Scientist: The target is a DUF4440 domain-containing protein from Bacillales: MENESAALKKHLCQLEQMLLKPEIRSSPKEPEKLLADDFFEFGSSGVDEGGLNIRKMTLYDFKIHPLSENAVLPTFRVKDETRRQDTLRSSIWKFCDGRWQMFFHQGTLIKS

The starting minibinder is: MSEEERRYEERLEEVEEAFAEFEEILAKMAEEAEEEGSEEGLLVISASLRIRRVDGSEVEKSVVAPAPADSKYMAEFQEAFRKLVQAIAKLLQ

Computed backbone of the complex, before any changes:
């Protein structure tokens, strides 16, 4: 049975979840590991003035859509429980230099 | 410049053109949002893109715009987004 799509989905979901964490966004080294040399993405922001988990964000409805052998389009939703906001998101990741790197990000925030 | 580099630059130009069209639709939606005068029920749509050219310089594009959830440009927005994704997929293949 082919499980390559499921493994890729899990891996990219974990990467998107890591990018949501305030401690990752505050570290100069960790986001660089996930970003392509030629791309920088800014998703929903958490204000982190030295505290951990100031903002609780939950990623759900995660799906991947292959674009090519080396490019994938994840789609998902992010719920910000602190601000009671939902964001619909799409990203394009490319596989380059032995790693997956984010090339493009789009978000639609729904204010409540 | 090699043939492969020339093709990449041509595809990059297509991505930039598609992003510009996407921005134009968002500008129309933002004008709609401004005419309504209320922030209740608005969407906030964002997109960002960063590409390195063959010569090492960087192309950086980003946009953030409000939009009514029932915008009359919603179908045009979806088509512009589809075209943008297609151009990016062609660039990255």

All structures and binding changes here are a computational model's predictions, not experimental observations.

For the first round, does the binder's Ala89→Leu variant lose affinity for the target?

Colleague: Yes, predicted affinity falls sharply. Ala89, in the binder's second helix, rests against target Leu67, whereas the leucine variant has no reliable bound arrangement. The larger side chain may not fit. The starting design remains the running best.

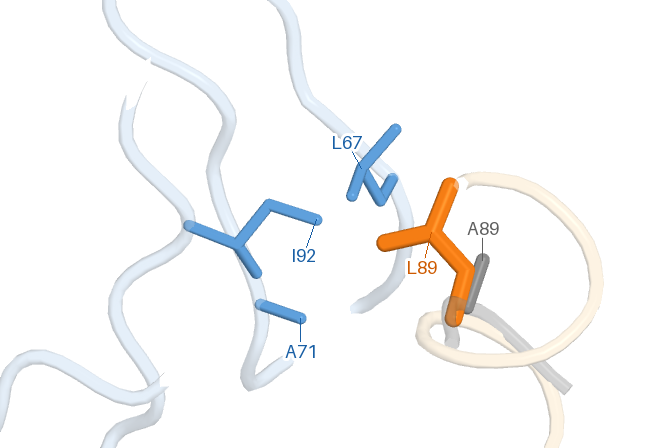
Ala89→Leu overlaid on the earlier pose, with the old side chain gray, the new one orange, and target Leu67, Ala71 and Ile92 blue. Throughout, dashed lines are the polar contacts of just the one model drawn; the text counts only contacts that most of the models share.

Scientist: So if I introduce Leu92→Ser, does binding go down?

Colleague: Yes, it is predicted to drop steeply. Leu92, near the end of that helix, nestles against target Ala71, Lys94 and Phe103. Small, polar serine probably cannot cover that largely nonpolar patch, and no convincing complex emerges.

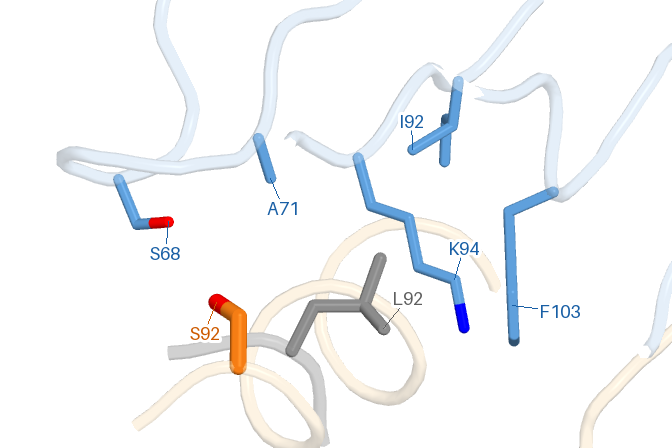
Leu92→Ser overlaid on the earlier pose, near target Ala71, Lys94 and Phe103.

Scientist: If Leu84→Tyr were made, would binding suffer?

Colleague: Yes, modelled binding would suffer badly. Leu84, also in the binder's second helix, lies against target Phe104. With tyrosine the binder's placement becomes uncertain, perhaps because the rigid ring and its hydroxyl fit poorly where leucine sits.

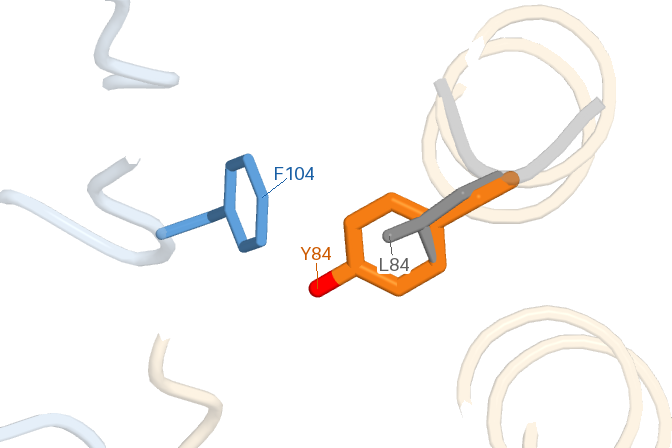
Leu84→Tyr overlaid on the earlier pose, beside target Phe104.

Scientist: And after Leu84→Glu, does binding go down?

Colleague: Yes, predicted binding goes far down, again without a dependable pose. Glutamate would put a charge against target Phe104, where shedding water is likely costly. Together, the two replacements suggest a preference for a moderately sized, nonpolar side chain.

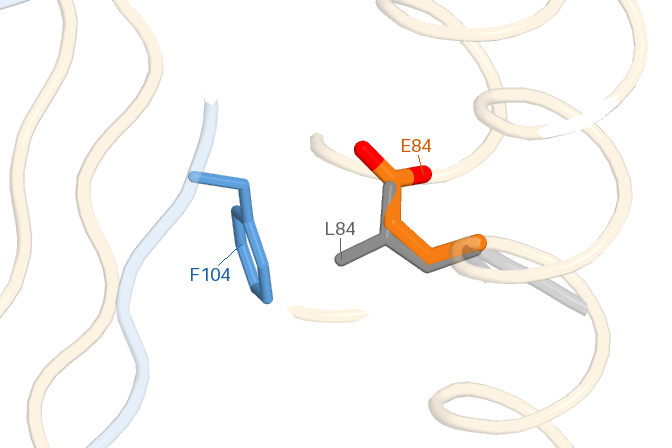
Leu84→Glu overlaid on the earlier pose, beside target Phe104.

Scientist: Could Leu92→Tyr weaken the interaction?

Colleague: Yes, it is expected to weaken it greatly. Leucine's contacts with target Ala71, Lys94 and Phe103 give way to an uncertain arrangement. Tyrosine has plenty of surface to offer, so shape or polarity seems to matter as well as coverage.

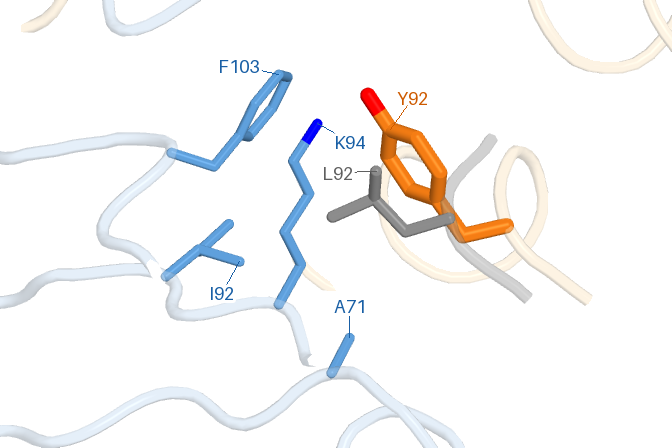
Leu92→Tyr with target Ala71, Ile92, Lys94 and Phe103.

Scientist: Does the Ser48→Lys variant lose affinity?

Colleague: No, it gains predicted affinity and becomes the running best. Position 48, in the binder's first strand, makes a backbone-to-backbone hydrogen bond with target His105 with either residue. Lysine adds no steady contact in this model, and binder Ile51 loses touch with target Phe103, so the contacts do not explain the gain.

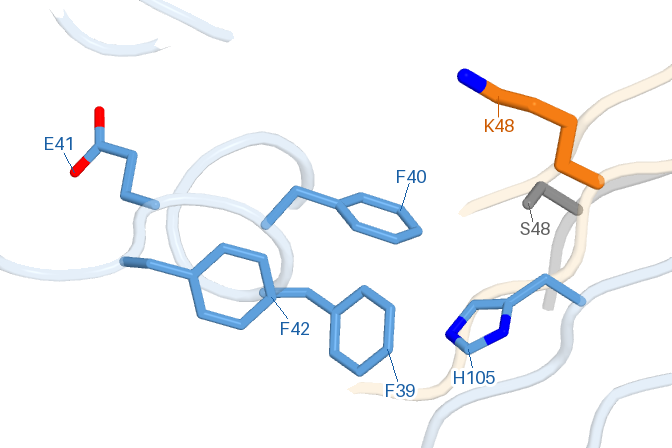
Ser48→Lys with target Phe39, Glu41, Phe42 and His105.

Scientist: So if I add Ala89→Glu to that design, does binding go down?

Colleague: Yes, computed binding drops a long way. Glutamate still touches target Leu67, as alanine does, and binder Ile45 picks up a contact with target Thr108. Even so, a larger, charged group beside that nonpolar leucine is probably unfavorable. Alanine stays.

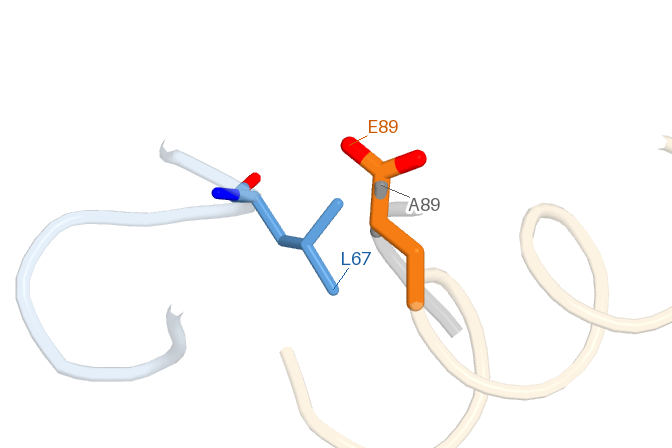
Ala89→Glu beside target Leu67.

Scientist: If Leu49→Ile were made, would binding suffer?

Colleague: No, it is predicted to hold about steady. In the running best, this first-strand leucine touches target Phe104, while isoleucine reaches both Phe103 and Phe104. Either nonpolar side chain seems to suit those rings. With no clear gain, Leu49 is kept.

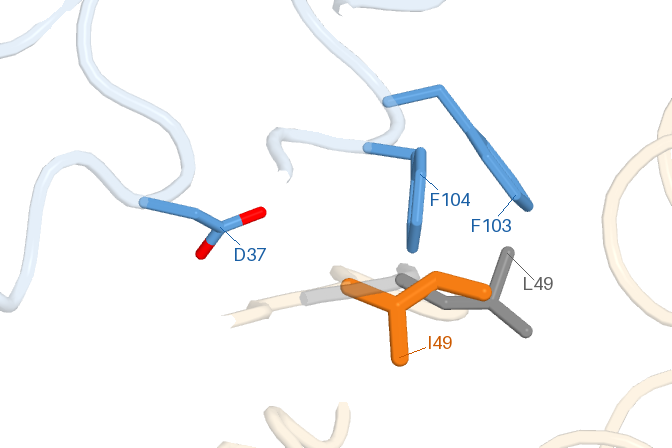
Leu49→Ile with target Asp37, Phe103 and Phe104.

Scientist: After Leu92→Asn, does binding go down?

Colleague: Yes, it falls heavily in the prediction. In the running best, Leu92 sits against target Ala71, Lys94 and Phe103, and its backbone hydrogen-bonds to target Ser68. The asparagine variant has no trustworthy pose. Since the two residues are fairly close in size, polarity is the likely problem.

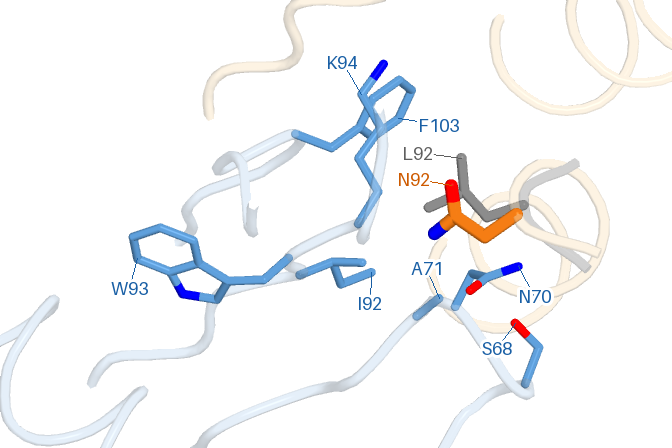
Leu92→Asn overlaid on the earlier pose, near target Ser68, Ala71, Lys94 and Phe103.

Scientist: Could Ala47→Lys weaken the interaction?

Colleague: Yes, the model predicts severe weakening. Ala47, on the binder's first strand, tucks against target Phe104 and Gln106. With lysine the binder cannot be placed reliably, plausibly because a long, charged chain is forced into a space suited to a methyl group.

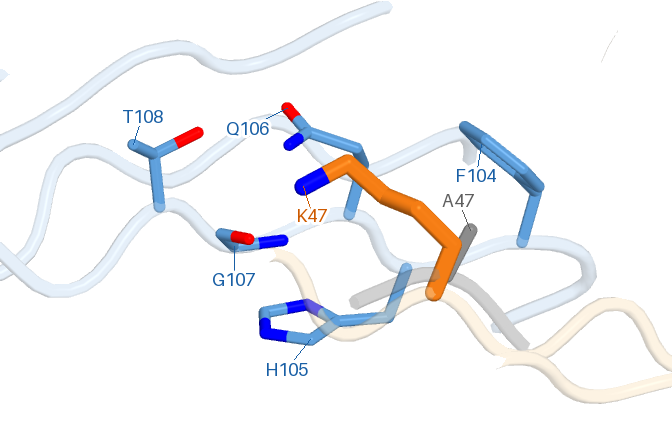
Ala47→Lys overlaid on the earlier pose, along target Phe104 to Thr108.

Scientist: Does the Ser46→Asp variant lose affinity?

Colleague: Yes, much of the predicted affinity is lost. Binder Ser46 touches target Phe39 and pairs its backbone with target Gly107, helping join the two proteins strand to strand. Aspartate leaves the complex poorly defined. Burying a charge beside that pairing may disrupt it.

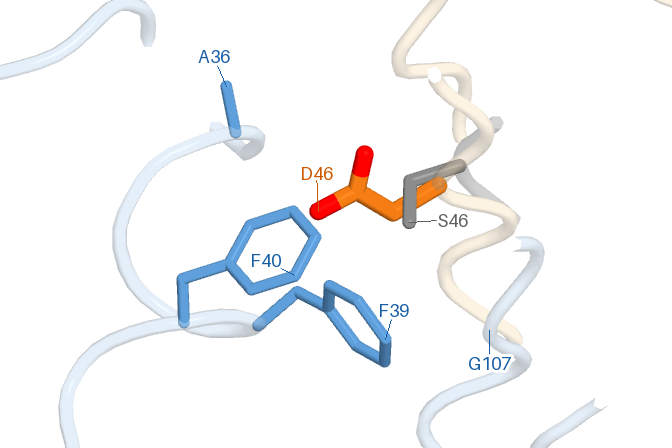
Ser46→Asp overlaid on the earlier pose, near target Phe39, Phe40 and Gly107.

Scientist: So if I introduce Leu92→Asp, does binding go down?

Colleague: Yes, modelled binding plunges. No credible pose replaces the one in which leucine meets target Ala71, Lys94 and Phe103 and bonds through its backbone to Ser68. Aspartate might seem a partner for that lysine, but all the replacements here suggest that leucine's nonpolar fit matters more.

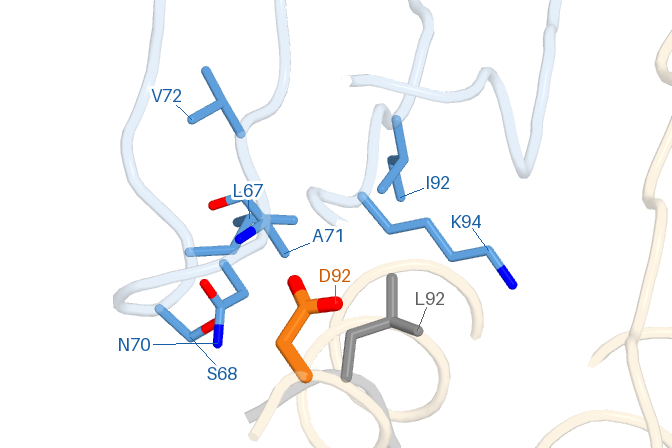
Leu92→Asp overlaid on the earlier pose, near target Ser68, Ala71 and Lys94.

Scientist: If Leu91→Ile were made, would binding suffer?

Colleague: Yes, predicted binding would suffer, though less drastically. Leu91 reaches from the binder's second helix to target Phe103, while isoleucine makes no lasting contact with the target. Branching closer to the backbone probably leaves less of the side chain near the ring. Leucine stays.

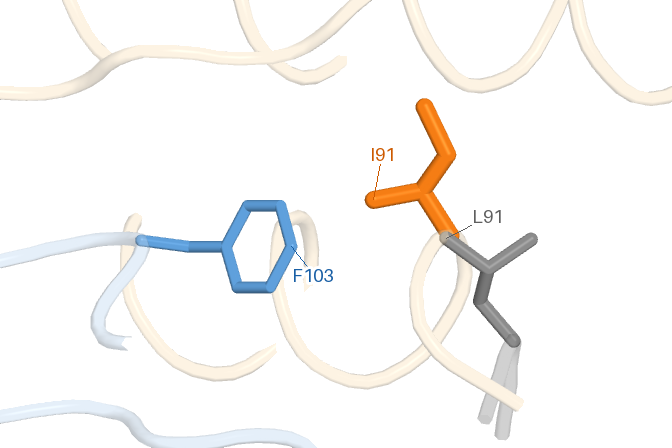
Leu91→Ile beside target Phe103.

Scientist: After Arg52→Pro, does binding go down?

Colleague: No, predicted binding goes up instead, and Pro52 joins Lys48 in the running best. Arginine at this first-strand position has no consistent target contact. Proline settles against target Phe103, and binder Ile51 regains its contact with that ring. Proline often disrupts strands, but here its rigid, nonpolar ring may help hold the segment against the target.

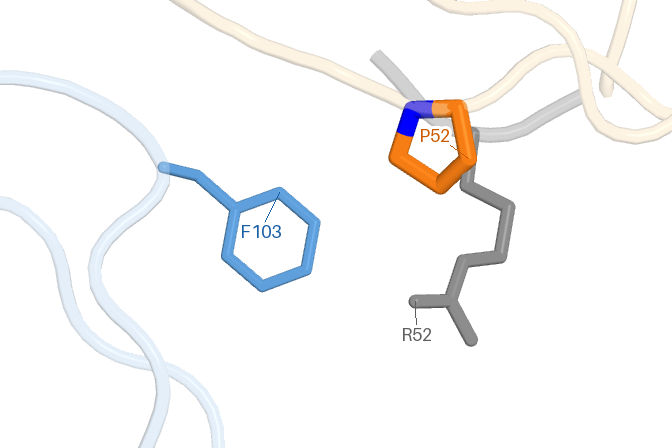
Arg52→Pro beside target Phe103.

Scientist: Could Leu49→Arg weaken the interaction?

Colleague: Yes, a large loss is expected. Binder Leu49 now only grazes target Phe103 and Phe104, yet arginine leaves no reliable complex. Such light contacts hardly explain the size of the loss. Since isoleucine is tolerated, a long, charged side chain may disturb the nonpolar surroundings or the binder's own fold.

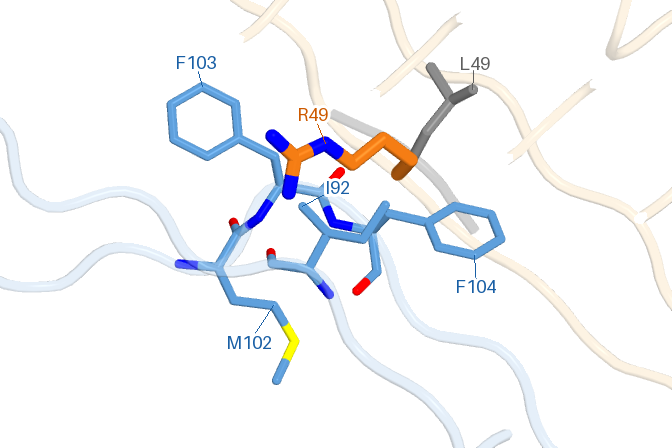
Leu49→Arg overlaid on the earlier pose, near target Ile92, Met102, Phe103 and Phe104.

Scientist: Does the Phe81→Lys variant lose affinity?

Colleague: No, it gains affinity in the prediction, so Lys81 enters the running best. Phe81, in the binder's second helix, leans on target Phe104 and Gln106. Lysine gives up Phe104, stays against Gln106, and hydrogen-bonds to both target Ser90 and Gln106. Its amino group probably suits this polar spot better than a ring does. Binder Lys48 also gains a contact with target Phe42.

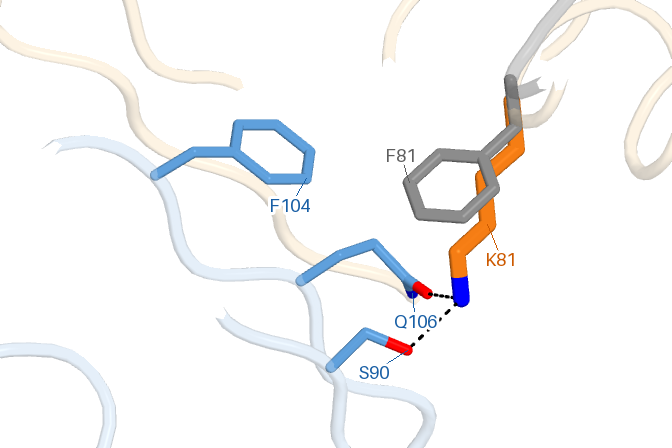
Phe81→Lys with target Ser90, Phe104 and Gln106.

Scientist: So if I introduce Lys48→Ser, restoring the original residue, does binding go down?

Colleague: No, computed binding holds about steady. By now Lys48 touches target Asp38, Phe39 and Phe42, forming a salt bridge with Asp38. Serine retains only the backbone bond to target His105. Binder Leu49 gains contact with target Phe104, while binder Ser46 and Ala47 lose target Phe42 and Phe104, respectively. The lysine side chain thus seems dispensable in this setting, despite its earlier benefit, but the running best keeps it.

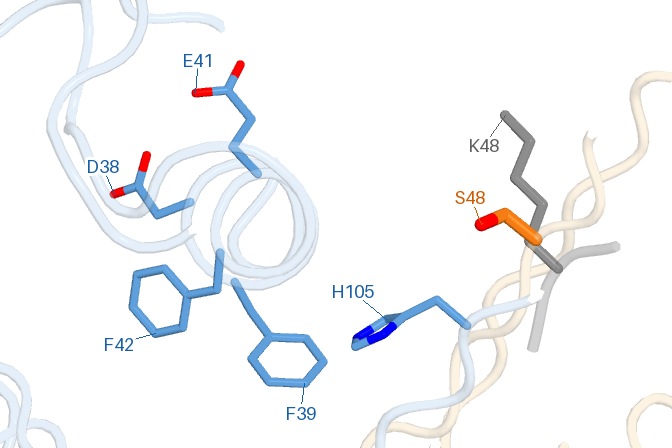
Lys48→Ser with target Asp38, Phe39, Phe42 and His105.

Scientist: If Ala89→Val were made, would binding suffer?

Colleague: Yes, it is predicted to suffer. Valine keeps the contact with target Leu67, and binder Leu49 gains one with target Phe104. However, binder Ala47 and Val85 lose target Phe104 and Ile92, respectively, and binder Leu92 loses a backbone hydrogen bond to target Lys94. Even modest extra bulk may nudge the helix out of place, consistent with the larger losses for leucine and glutamate.

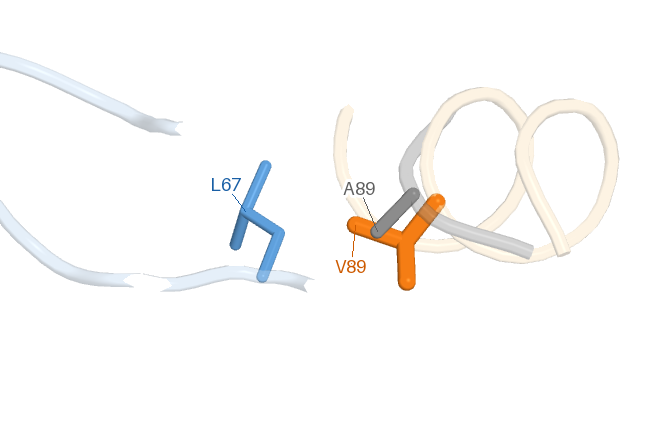
Ala89→Val beside target Leu67.

Scientist: After Leu42→Ile, does binding go down?

Colleague: No, it stays roughly level in the model. Leu42, on the binder's first strand, only brushes target Leu109 and Lys111, and isoleucine has no persistent contact. The position seems peripheral, and the change is not carried forward.

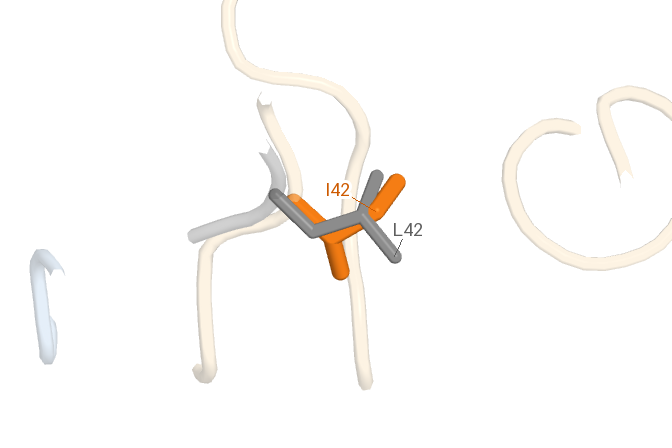
Leu42→Ile, with no target residue close enough to be drawn.

Scientist: Which design is best overall?

Colleague: The one combining Ser48→Lys, Arg52→Pro and Phe81→Lys. Its predicted binding is far better than the starting design's, and its interface is modelled with confidence. Its sequence is: MSEEERRYEERLEEVEEAFAEFEEILAKMAEEAEEEGSEEGLLVISAKLRIPRVDGSEVEKSVVAPAPADSKYMAEFQEAKRKLVQAIAKLLQ

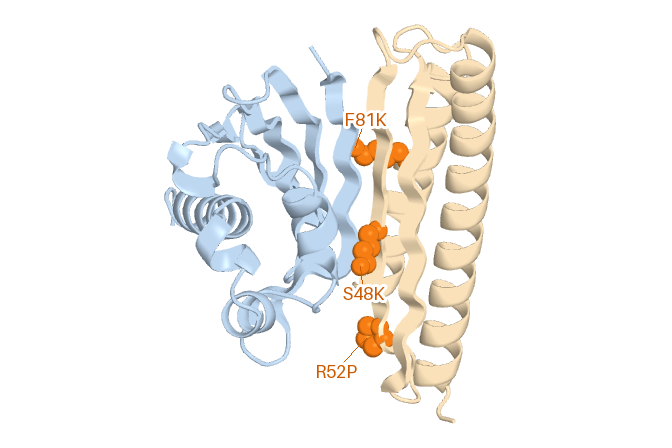
The whole final complex, with the target pale blue, the binder pale orange, and the changed side chains Lys48, Pro52 and Lys81 as orange spheres.

Scientist: What does this target want from a binder?

Colleague: The predictions favor a strand that pairs with the target's own, backed by a helix that covers the neighboring nonpolar surface. Binder Val44, Ser46, Lys48 and Arg50 make backbone hydrogen bonds with target Leu109, Gly107, His105 and Phe103, respectively. Along that binder strand, small, uncharged residues are favored at 46 and 47, leucine or isoleucine at 49, and proline at 52 against target Phe103. Position 48 accepts lysine or serine in the final setting.

On the binder's helix, the predictions favor leucine at 84, 91 and 92, around target Phe103 and Phe104, and a small alanine at 89 beside target Leu67. Binder Val85 and Ile88 cover target Ile92, though no alternatives are tested there. At 81, lysine is favored, probably because it can hydrogen-bond to target Ser90 and Gln106.

The changes to avoid in the binder are extra bulk at 89, tyrosine at 84 or 92, isoleucine at 91, polar residues at 92, and charged residues like those tried at 46, 47, 49, 84 and 89. Charge appears welcome where it has room and a polar partner, while the nonpolar center favors closely fitting hydrophobic side chains.